Researcher: Which surface of the target does this nanobody cover? The target is a response regulatory domain-containing protein from Sphingomonas.

Its sequence is: MCHVLVIEDDFLIADHIIQLIETAGATSFAQAGSQDEAIAEARLRPPAFIMSDVTLSAGTGPHAVRAIIAEQGAMPVIFVTGTPGACHPCHAPMVILEKPINERLLIDTFRRLAPH

The starting nanobody is: DVQLVESGGGLVQAGGSLRLSCAASGFTFSKESMYWGRQAPGKGREWVSFIRWDGSITAYASSVKGRFTISRDNAKNTLYLQMNNLKPEDTALYYCAKRDGPDVSLEYFSWGQGTQVTVSS

Here is the predicted structure of the unmutated complex.
């Protein structure tokens, strides 16, 4: 069982990510389009895994992830971004994958990091 | 052959409500995420809302969040958009859509012909 929070303000990209990680074993999903929405969604239903963009229309993915982890403890995180150099704070063991999405790489990375 | 047929548009006063329907055929509706888009006069098409194939995830453009609700009935192959507190800037031709391929950078969507929503002040 793997509930994934997808932090992505482009819901076409969010849908694509969800389709890919569902084939890789994710079992339920939430989507948030801003830093504040991501934090609120994580409180409502704690995720086991976070898939996040770096830049959002309101706030940033890294700041949202930091806040969630501070409240709920460590969990696997993959950043999927067109601006990898802007990923701060993004510390190991968090993984950064670049856009455009490499489907095989995303699926393999998710499987490697996912619980169980 | 994918067919998407929108209905429920019309003329409504500002502050009013409309419910749009999209009847779908020619594909397995219950396996496809669905979208609402709109095009105002003299503007490009913009995305309005998204719903995952099982209804578990919905998303909205910021301009409509809190006012519009997307839903689906997979037993009836029908997509809905409940539009409340309508504003003149919501005036547009509204389309339902599905993606024709697996990738976000996709070239193609299947679109319906649209239903006109006109909001008068």
């Amino acid at each position: 069982m793997c509930h994934v929070l997808v932090i992505e303000d482009d819901f076409l990209i969010a849908d694509h990510i969800i389709q890919l990680i569902e084939t890789a074993g994710a079992t339920s999903f939430a989507q948030a389009g801003s830093q504040d929405e991501a934090i609120a969604e994580a409180r409502l239903r704690p995720p086991a895994f976070i898939m996040s963009d770096v830049t959002l229309s309101a706030g940033t993915g890294p700041h949202a992830v930091r806040a969630i982890i501070a409240e709920q403890g460590a969990m696997p995180v993959i950043f999927v971004t067109g601006t990898p150099g802007a990923c701060h704070p993004c510390h190991a063991p968090m993984v950064i994958l670049e856009k455009p999405i490499n489907e095989r790489l995303l699926i393999d990375t998710f499987r490697r990091l996912a619980p169980h | 052959d994918v067919q998407l047929v929108e209905s429920g548009g019309g003329l409504v006063q500002a502050g009013g409500s409309l419910r749009l329907s999209c009847a779908a055929s020619g594909f397995t509706f219950s396996k496809e995420s669905m979208y609402w888009g709109r095009q105002a006069p003299g503007k490009g098409r913009e995305w309005v809302s998204f719903i995952r194939w099982d209804g578990s995830i919905t998303a909205y453009a910021s301009s409509v969040k809190g006012r519009f609700t997307i839903s689906r009935d997979n037993a009836k192959n029908t997509l809905y958009l409940q539009m409340n507190n309508l504003k003149p800037e919501d005036t547009a031709l509204y389309y339902c859509a599905k993606r024709d391929g697996p990738d976000v950078s996709l070239e193609y969507f299947s679109w319906g012909q649209g239903t006109q929503v006109t909001v008068s002040s």

Modeller: Mainly one helix, where the target's hydrophobic Phe11, Leu12 and Ile18 lie beside acidic Asp15 and Glu22, and a neighbouring strand carrying Phe29 and Gln31. All structures and binding effects in this ranked series of variants are computed predictions, not measurements. Numbering is sequential along each chain and follows no antibody scheme.

Researcher: The first trial changes the binder's Arg52 to Glu, in the CDR2 loop. The arginine lies against target Ile18 and Phe29 and forms a salt bridge with Glu22. What happens?

Modeller: Predicted binding is weaker, so the start remains the working design. No reliable pose emerges, but a carboxylate facing target Glu22 would probably be repelled.

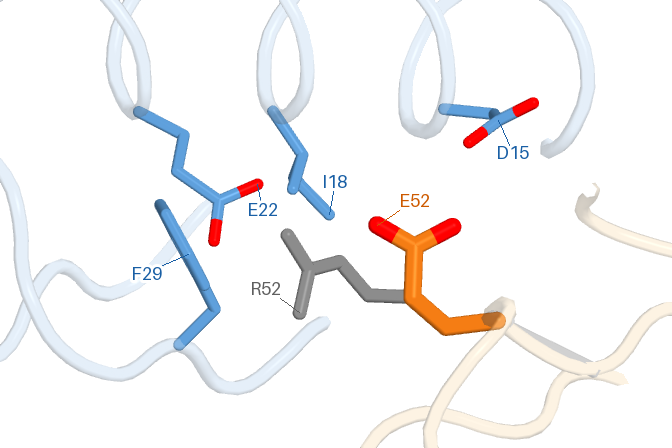
Arg52 to Glu, overlaid on the earlier pose, with the old side chain gray, the new one orange, and target Asp15, Ile18, Glu22 and Phe29 blue. Dashes in these pictures mark polar contacts in a single prediction; the text goes by what most predictions agree on, which may be fewer bonds.

Researcher: And Arg52 to Phe, starting from those same contacts?

Modeller: That is a predicted gain, and Phe52 enters the working design. The ring rests against target Ile18 and Glu22. The salt bridge is apparently dispensable, perhaps because an aromatic ring suits this partly hydrophobic patch better.

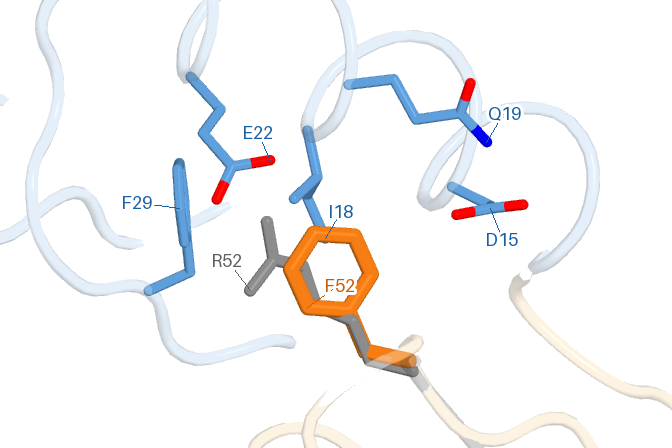
Arg52 to Phe, with target Ile18, Glu22 and Phe29.

Researcher: In CDR1, Ser33 hydrogen-bonds to target Asp15. What does Ser33 to Gly do?

Modeller: It brings a large predicted loss, and serine stays. The variant cannot be placed with confidence. Glycine removes the hydroxyl and may loosen the loop, and either could contribute.

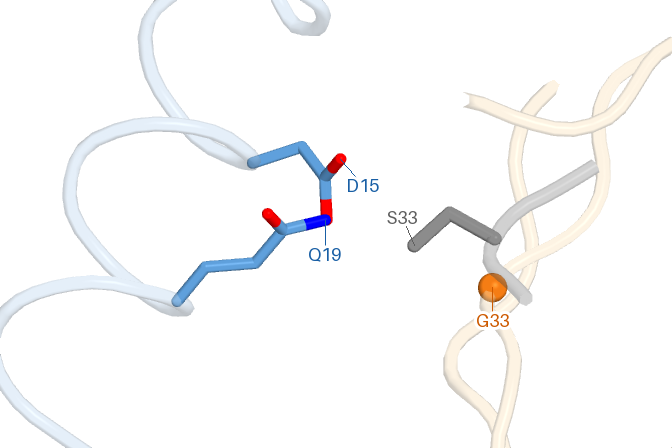
Ser33 to Gly, with target Asp15 and Gln19.

Researcher: Phe50 in CDR2 touches target Phe11 and Asp15. How does Phe50 to Trp fare?

Modeller: Predicted binding is much stronger, and the replacement is carried forward. Trp50 keeps those contacts, reaches target Ala14, Ile18 and Gln31, and hydrogen-bonds to Asp15. The binder's Phe52 also picks up target Phe29. The likely advantage is that the indole offers both a broader surface and an NH group for the carboxylate.

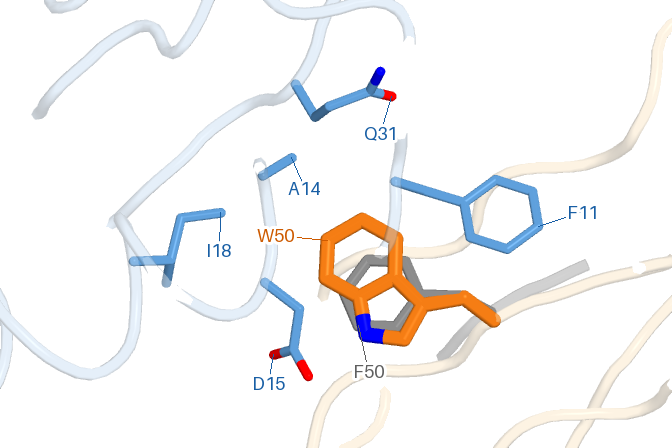
Phe50 to Trp, with target Phe11, Ala14, Asp15, Ile18 and Gln31.

Researcher: What about Ser33 to Tyr, exchanging the small hydrogen-bond partner of target Asp15 for an aromatic one?

Modeller: The predicted loss is large, so the working design is unchanged. There is no dependable pose to inspect. A hydroxyl alone seems insufficient, presumably because tyrosine holds it much farther from the backbone.

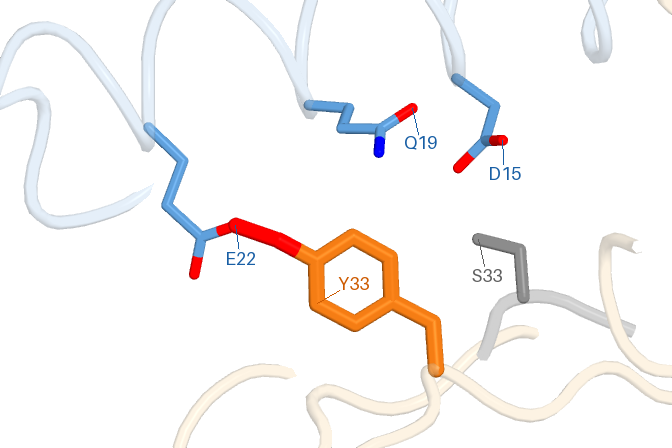
Ser33 to Tyr, with target Asp15, Gln19 and Glu22.

Researcher: Ile57 in CDR2 sits against target Ile18 and Phe29. What comes of Ile57 to Val?

Modeller: A predicted gain, and Val57 is kept. It touches the same target residues with one carbon fewer, while the binder's Glu107 now meets target Leu12. The smaller side chain may let the surfaces settle together, though the contacts do not clearly explain the result.

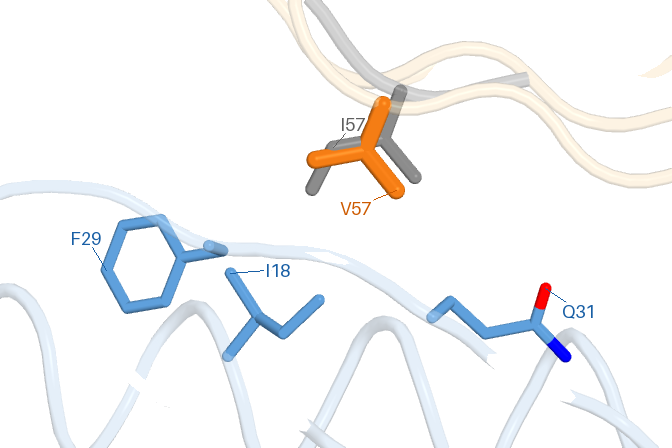
Ile57 to Val, with target Ile18, Phe29 and Gln31.

Researcher: Its neighbour Thr58 only grazes target Gln31. Does Thr58 to Arg matter?

Modeller: Predicted binding is about the same, and threonine stays. Arginine also just brushes that glutamine, and the contact between binder Glu107 and target Leu12 disappears. Position 58 probably contributes little to the interface.

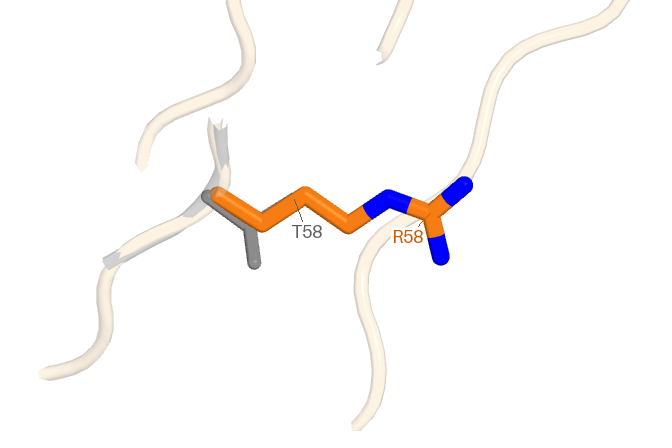
Thr58 to Arg, with no target residue close enough to be drawn.

Researcher: In CDR3, Val104 leans on target His16. What follows from Val104 to Thr?

Modeller: No appreciable predicted change, so valine is retained. Threonine makes only glancing contact with target His16 and Glu103, which suggests that the valine's packing is worth little.

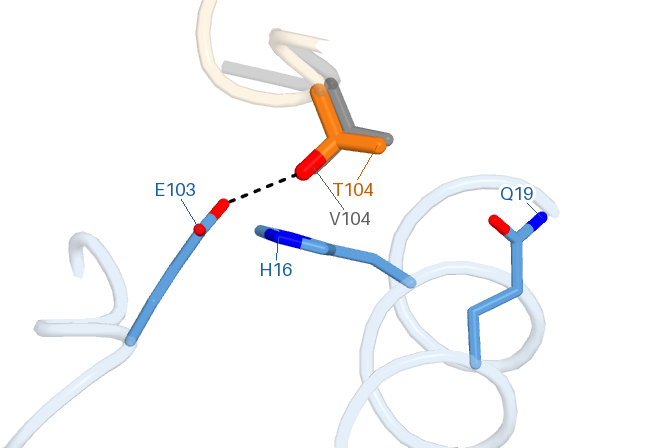
Val104 to Thr, with target His16, Gln19 and Glu103.

Researcher: The binder's Trp50 spans target Phe11, Ala14, Asp15, Ile18 and Gln31. What happens with Trp50 to Ala?

Modeller: Predicted binding becomes much weaker, and tryptophan stays. The pose is uncertain, but a methyl group would be expected to leave a gap and cannot hydrogen-bond to target Asp15.

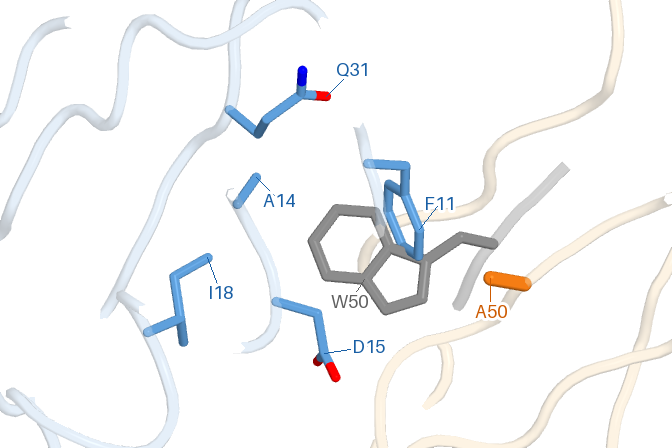
Trp50 to Ala, with target Phe11, Ala14, Asp15, Ile18 and Gln31.

Researcher: Ser33 to Leu puts a branched hydrocarbon where the serine bonds to target Asp15. How does that trial go?

Modeller: It gives a large predicted loss and is set aside. No convincing pose results. Leucine cannot supply the side-chain hydrogen bond and may crowd the aspartate.

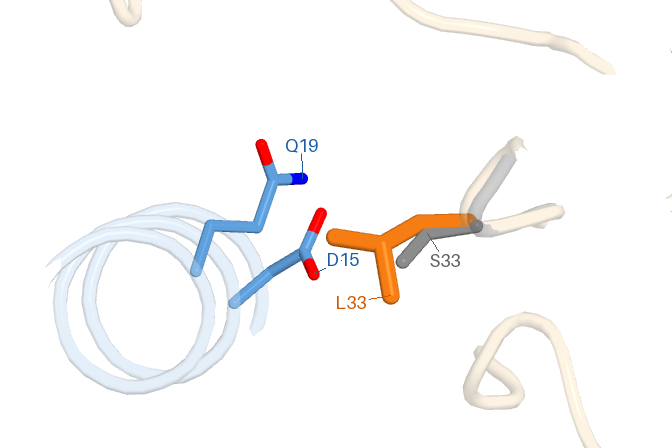
Ser33 to Leu, overlaid on the earlier pose, with target Asp15 and Gln19.

Researcher: The binder's Asp103, in CDR3, lies near a like charge, the target's Glu103. What about Asp103 to Tyr?

Modeller: Predicted binding holds roughly level, and aspartate remains. Tyrosine hydrogen-bonds to target Asp15 and Gln19 and lies against His16 and Gln19. Meanwhile, binder Tyr35 loses its packing against target Asp15, binder Arg99 its bond to the target's Leu12 backbone, and binder Val104 its contact with target His16. These changes may cancel out.

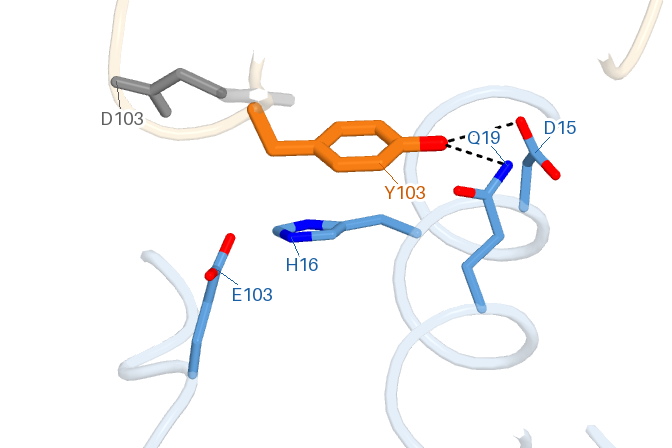
Asp103 to Tyr, with target Asp15, His16, Gln19 and Glu103.

Researcher: Arg99 in CDR3 makes that backbone bond and a salt bridge to target Asp15. What does Arg99 to Met do?

Modeller: It weakens predicted binding, so arginine stays. Methionine scarcely reaches target Leu12, and binder Tyr35 no longer packs against target Asp15. Binder Phe52 gains contact with target Gln19, while binder Asp54 comes near the like charge of target Glu22. Losing arginine's polar interactions is the likeliest cause.

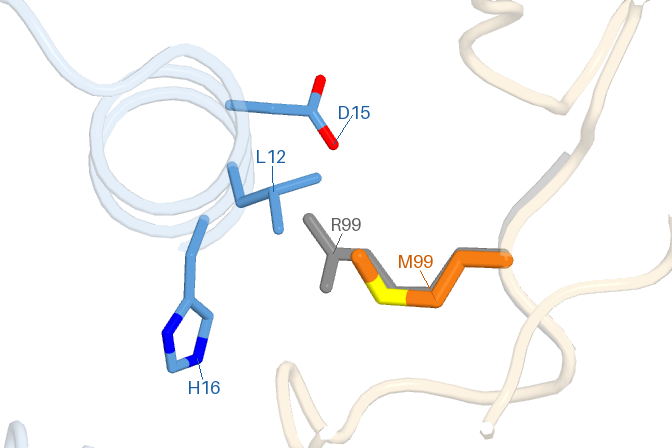
Arg99 to Met, with target Leu12, Asp15 and His16.

Researcher: Returning to the valine against target His16, how does Val104 to Ser compare?

Modeller: The prediction is essentially unchanged, and the working design keeps valine. Serine has no consistent target contact, and binder Glu107 leaves target Leu12. As with threonine, the position appears tolerant.

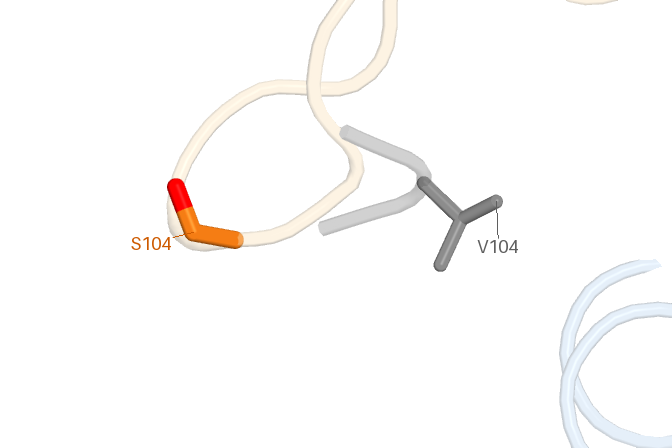
Val104 to Ser, with the old binder overlaid on the new pose and no target residue close enough to be drawn.

Researcher: Ser33 to Met swaps the partner of target Asp15 for a flexible, unbranched side chain. What is the result?

Modeller: Much weaker predicted binding, so serine is retained. Again the placement is unreliable. Taken with glycine, tyrosine and leucine, this suggests the site needs both small size and a well-placed hydroxyl.

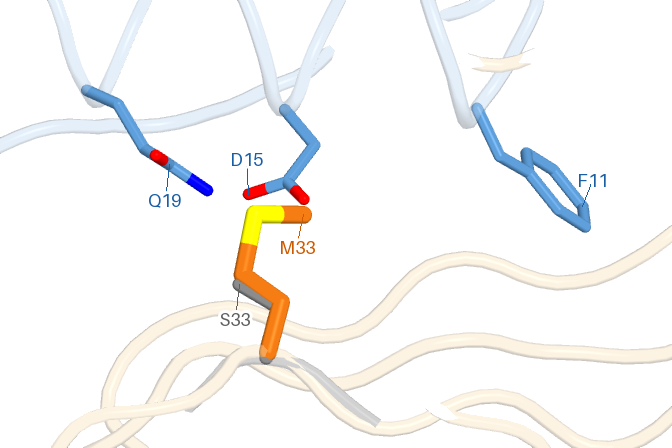
Ser33 to Met, overlaid on the earlier pose, with target Phe11, Asp15 and Gln19.

Researcher: And Trp50 to Arg, where the indole bridges the target's helix and strand and hydrogen-bonds to its Asp15?

Modeller: A large predicted loss leaves tryptophan in place. Arginine forms a salt bridge with target Asp15 and a hydrogen bond to Gln31, and binder Pro102 and Val104 reach target Gln19. However, the indole's packing is gone, binder Ser33 loses its bond to target Asp15, and binder Tyr35 and Phe52 stop packing against target Asp15 and Glu22 respectively. A new charge pair apparently cannot repay that disruption.

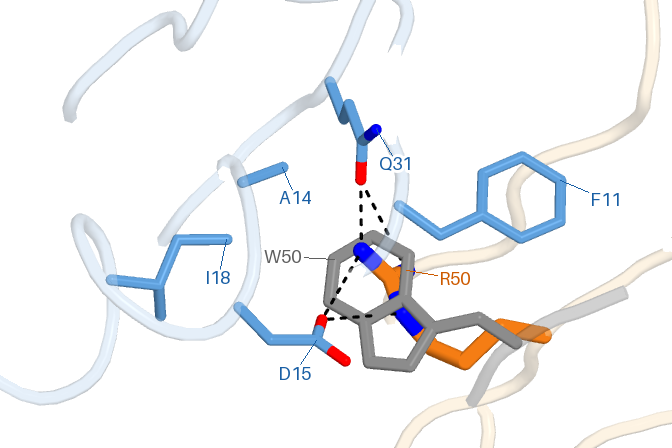
Trp50 to Arg, with target Phe11, Ala14, Asp15, Ile18 and Gln31.

Researcher: From those same tryptophan contacts, what does Trp50 to Phe give, now that the binder has Val57?

Modeller: Predicted binding is weaker, and the replacement is dropped. Phenylalanine touches only target Phe11 and Asp15, without the hydrogen bond. The loss is smaller than with alanine or arginine, probably because the ring preserves some packing.

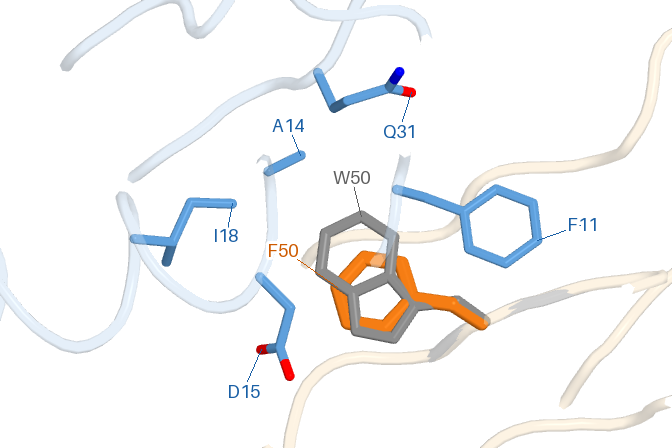
Trp50 to Phe, with target Phe11, Ala14, Asp15, Ile18 and Gln31.

Researcher: What of Arg99 to Glu, where the arginine engages target Asp15 and the Leu12 backbone?

Modeller: Predicted binding falls sharply, and arginine stays. Glutamate puts a negative charge beside target Asp15, and binder Tyr35 loses both its hydrogen bond and its packing there. Binder Phe52 trades target Phe29 for Gln19. Repulsion plausibly explains why this costs more than neutral methionine.

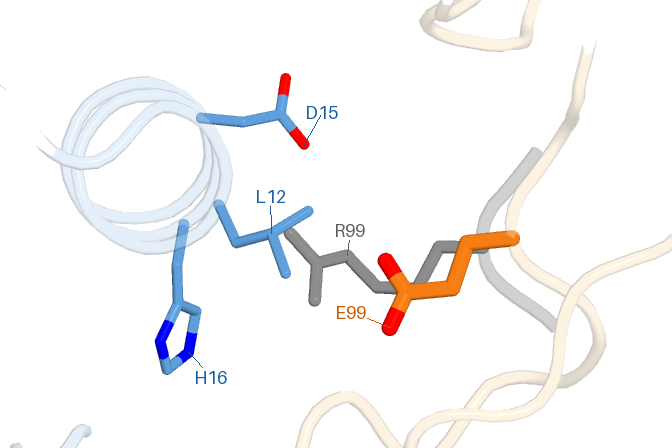
Arg99 to Glu, with target Leu12, Asp15 and His16.

Researcher: Glu107 in CDR3 rests on target Leu12. How does Glu107 to Arg fare?

Modeller: There is no clear predicted gain or loss, so glutamate remains. Arginine finds no steady partner on the target, suggesting that the original contact is peripheral.

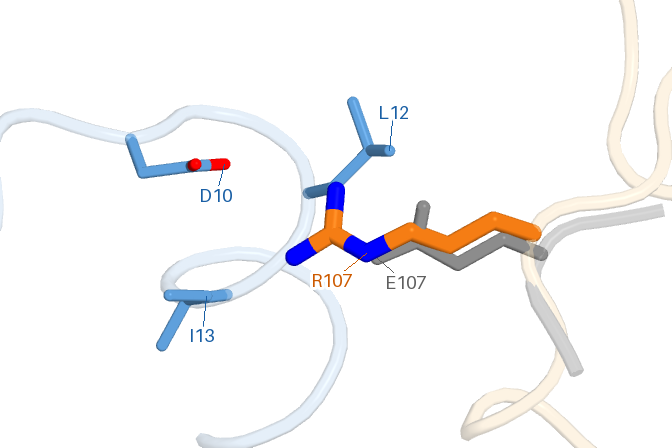
Glu107 to Arg, with target Asp10, Leu12 and Ile13.

Researcher: Which design ranks best overall?

Modeller: The one combining Arg52 to Phe, Phe50 to Trp and Ile57 to Val, all in CDR2. Its predicted binding is much stronger than the start's, and its interface is modelled with confidence.

Its sequence is: DVQLVESGGGLVQAGGSLRLSCAASGFTFSKESMYWGRQAPGKGREWVSWIFWDGSVTAYASSVKGRFTISRDNAKNTLYLQMNNLKPEDTALYYCAKRDGPDVSLEYFSWGQGTQVTVSS

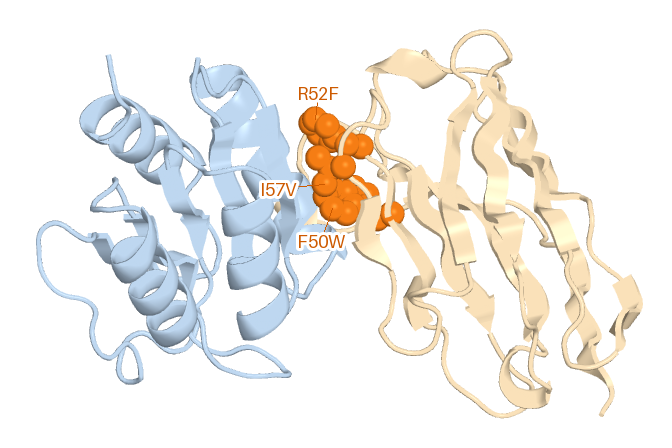
The whole final complex, with the target pale blue, the binder pale orange and the side chains that differ from the start as orange spheres.

Researcher: So what does this target want from a binder?

Modeller: The predictions favor surrounding target Asp15 with hydrogen-bond donors and a positive charge. On the binder, that means a small hydroxyl at Ser33, a broad indole at Trp50 and a long cation at Arg99, joined by Tyr35. They also favor hydrophobic cover for target Ile18 and Phe29, from the binder's aromatic Phe52 and compact Val57.

Binder Tyr35, Trp47, Ala59 and Phe109 cover the target's Phe11 and Leu12 patch, while binder Trp53 and Lys65 pair with target Glu22 and Glu37 respectively, though no trial tests these positions. Binder positions 58, 103, 104 and 107 tolerate the replacements tried, without predicted benefit.

The predictions argue against acidic side chains at binder positions 52 and 99, glycine or bulky residues at 33, and giving up the tryptophan at 50 or the arginine at 99. Extra contacts bring no predicted gain in these trials when they come at the expense of the network around target Asp15.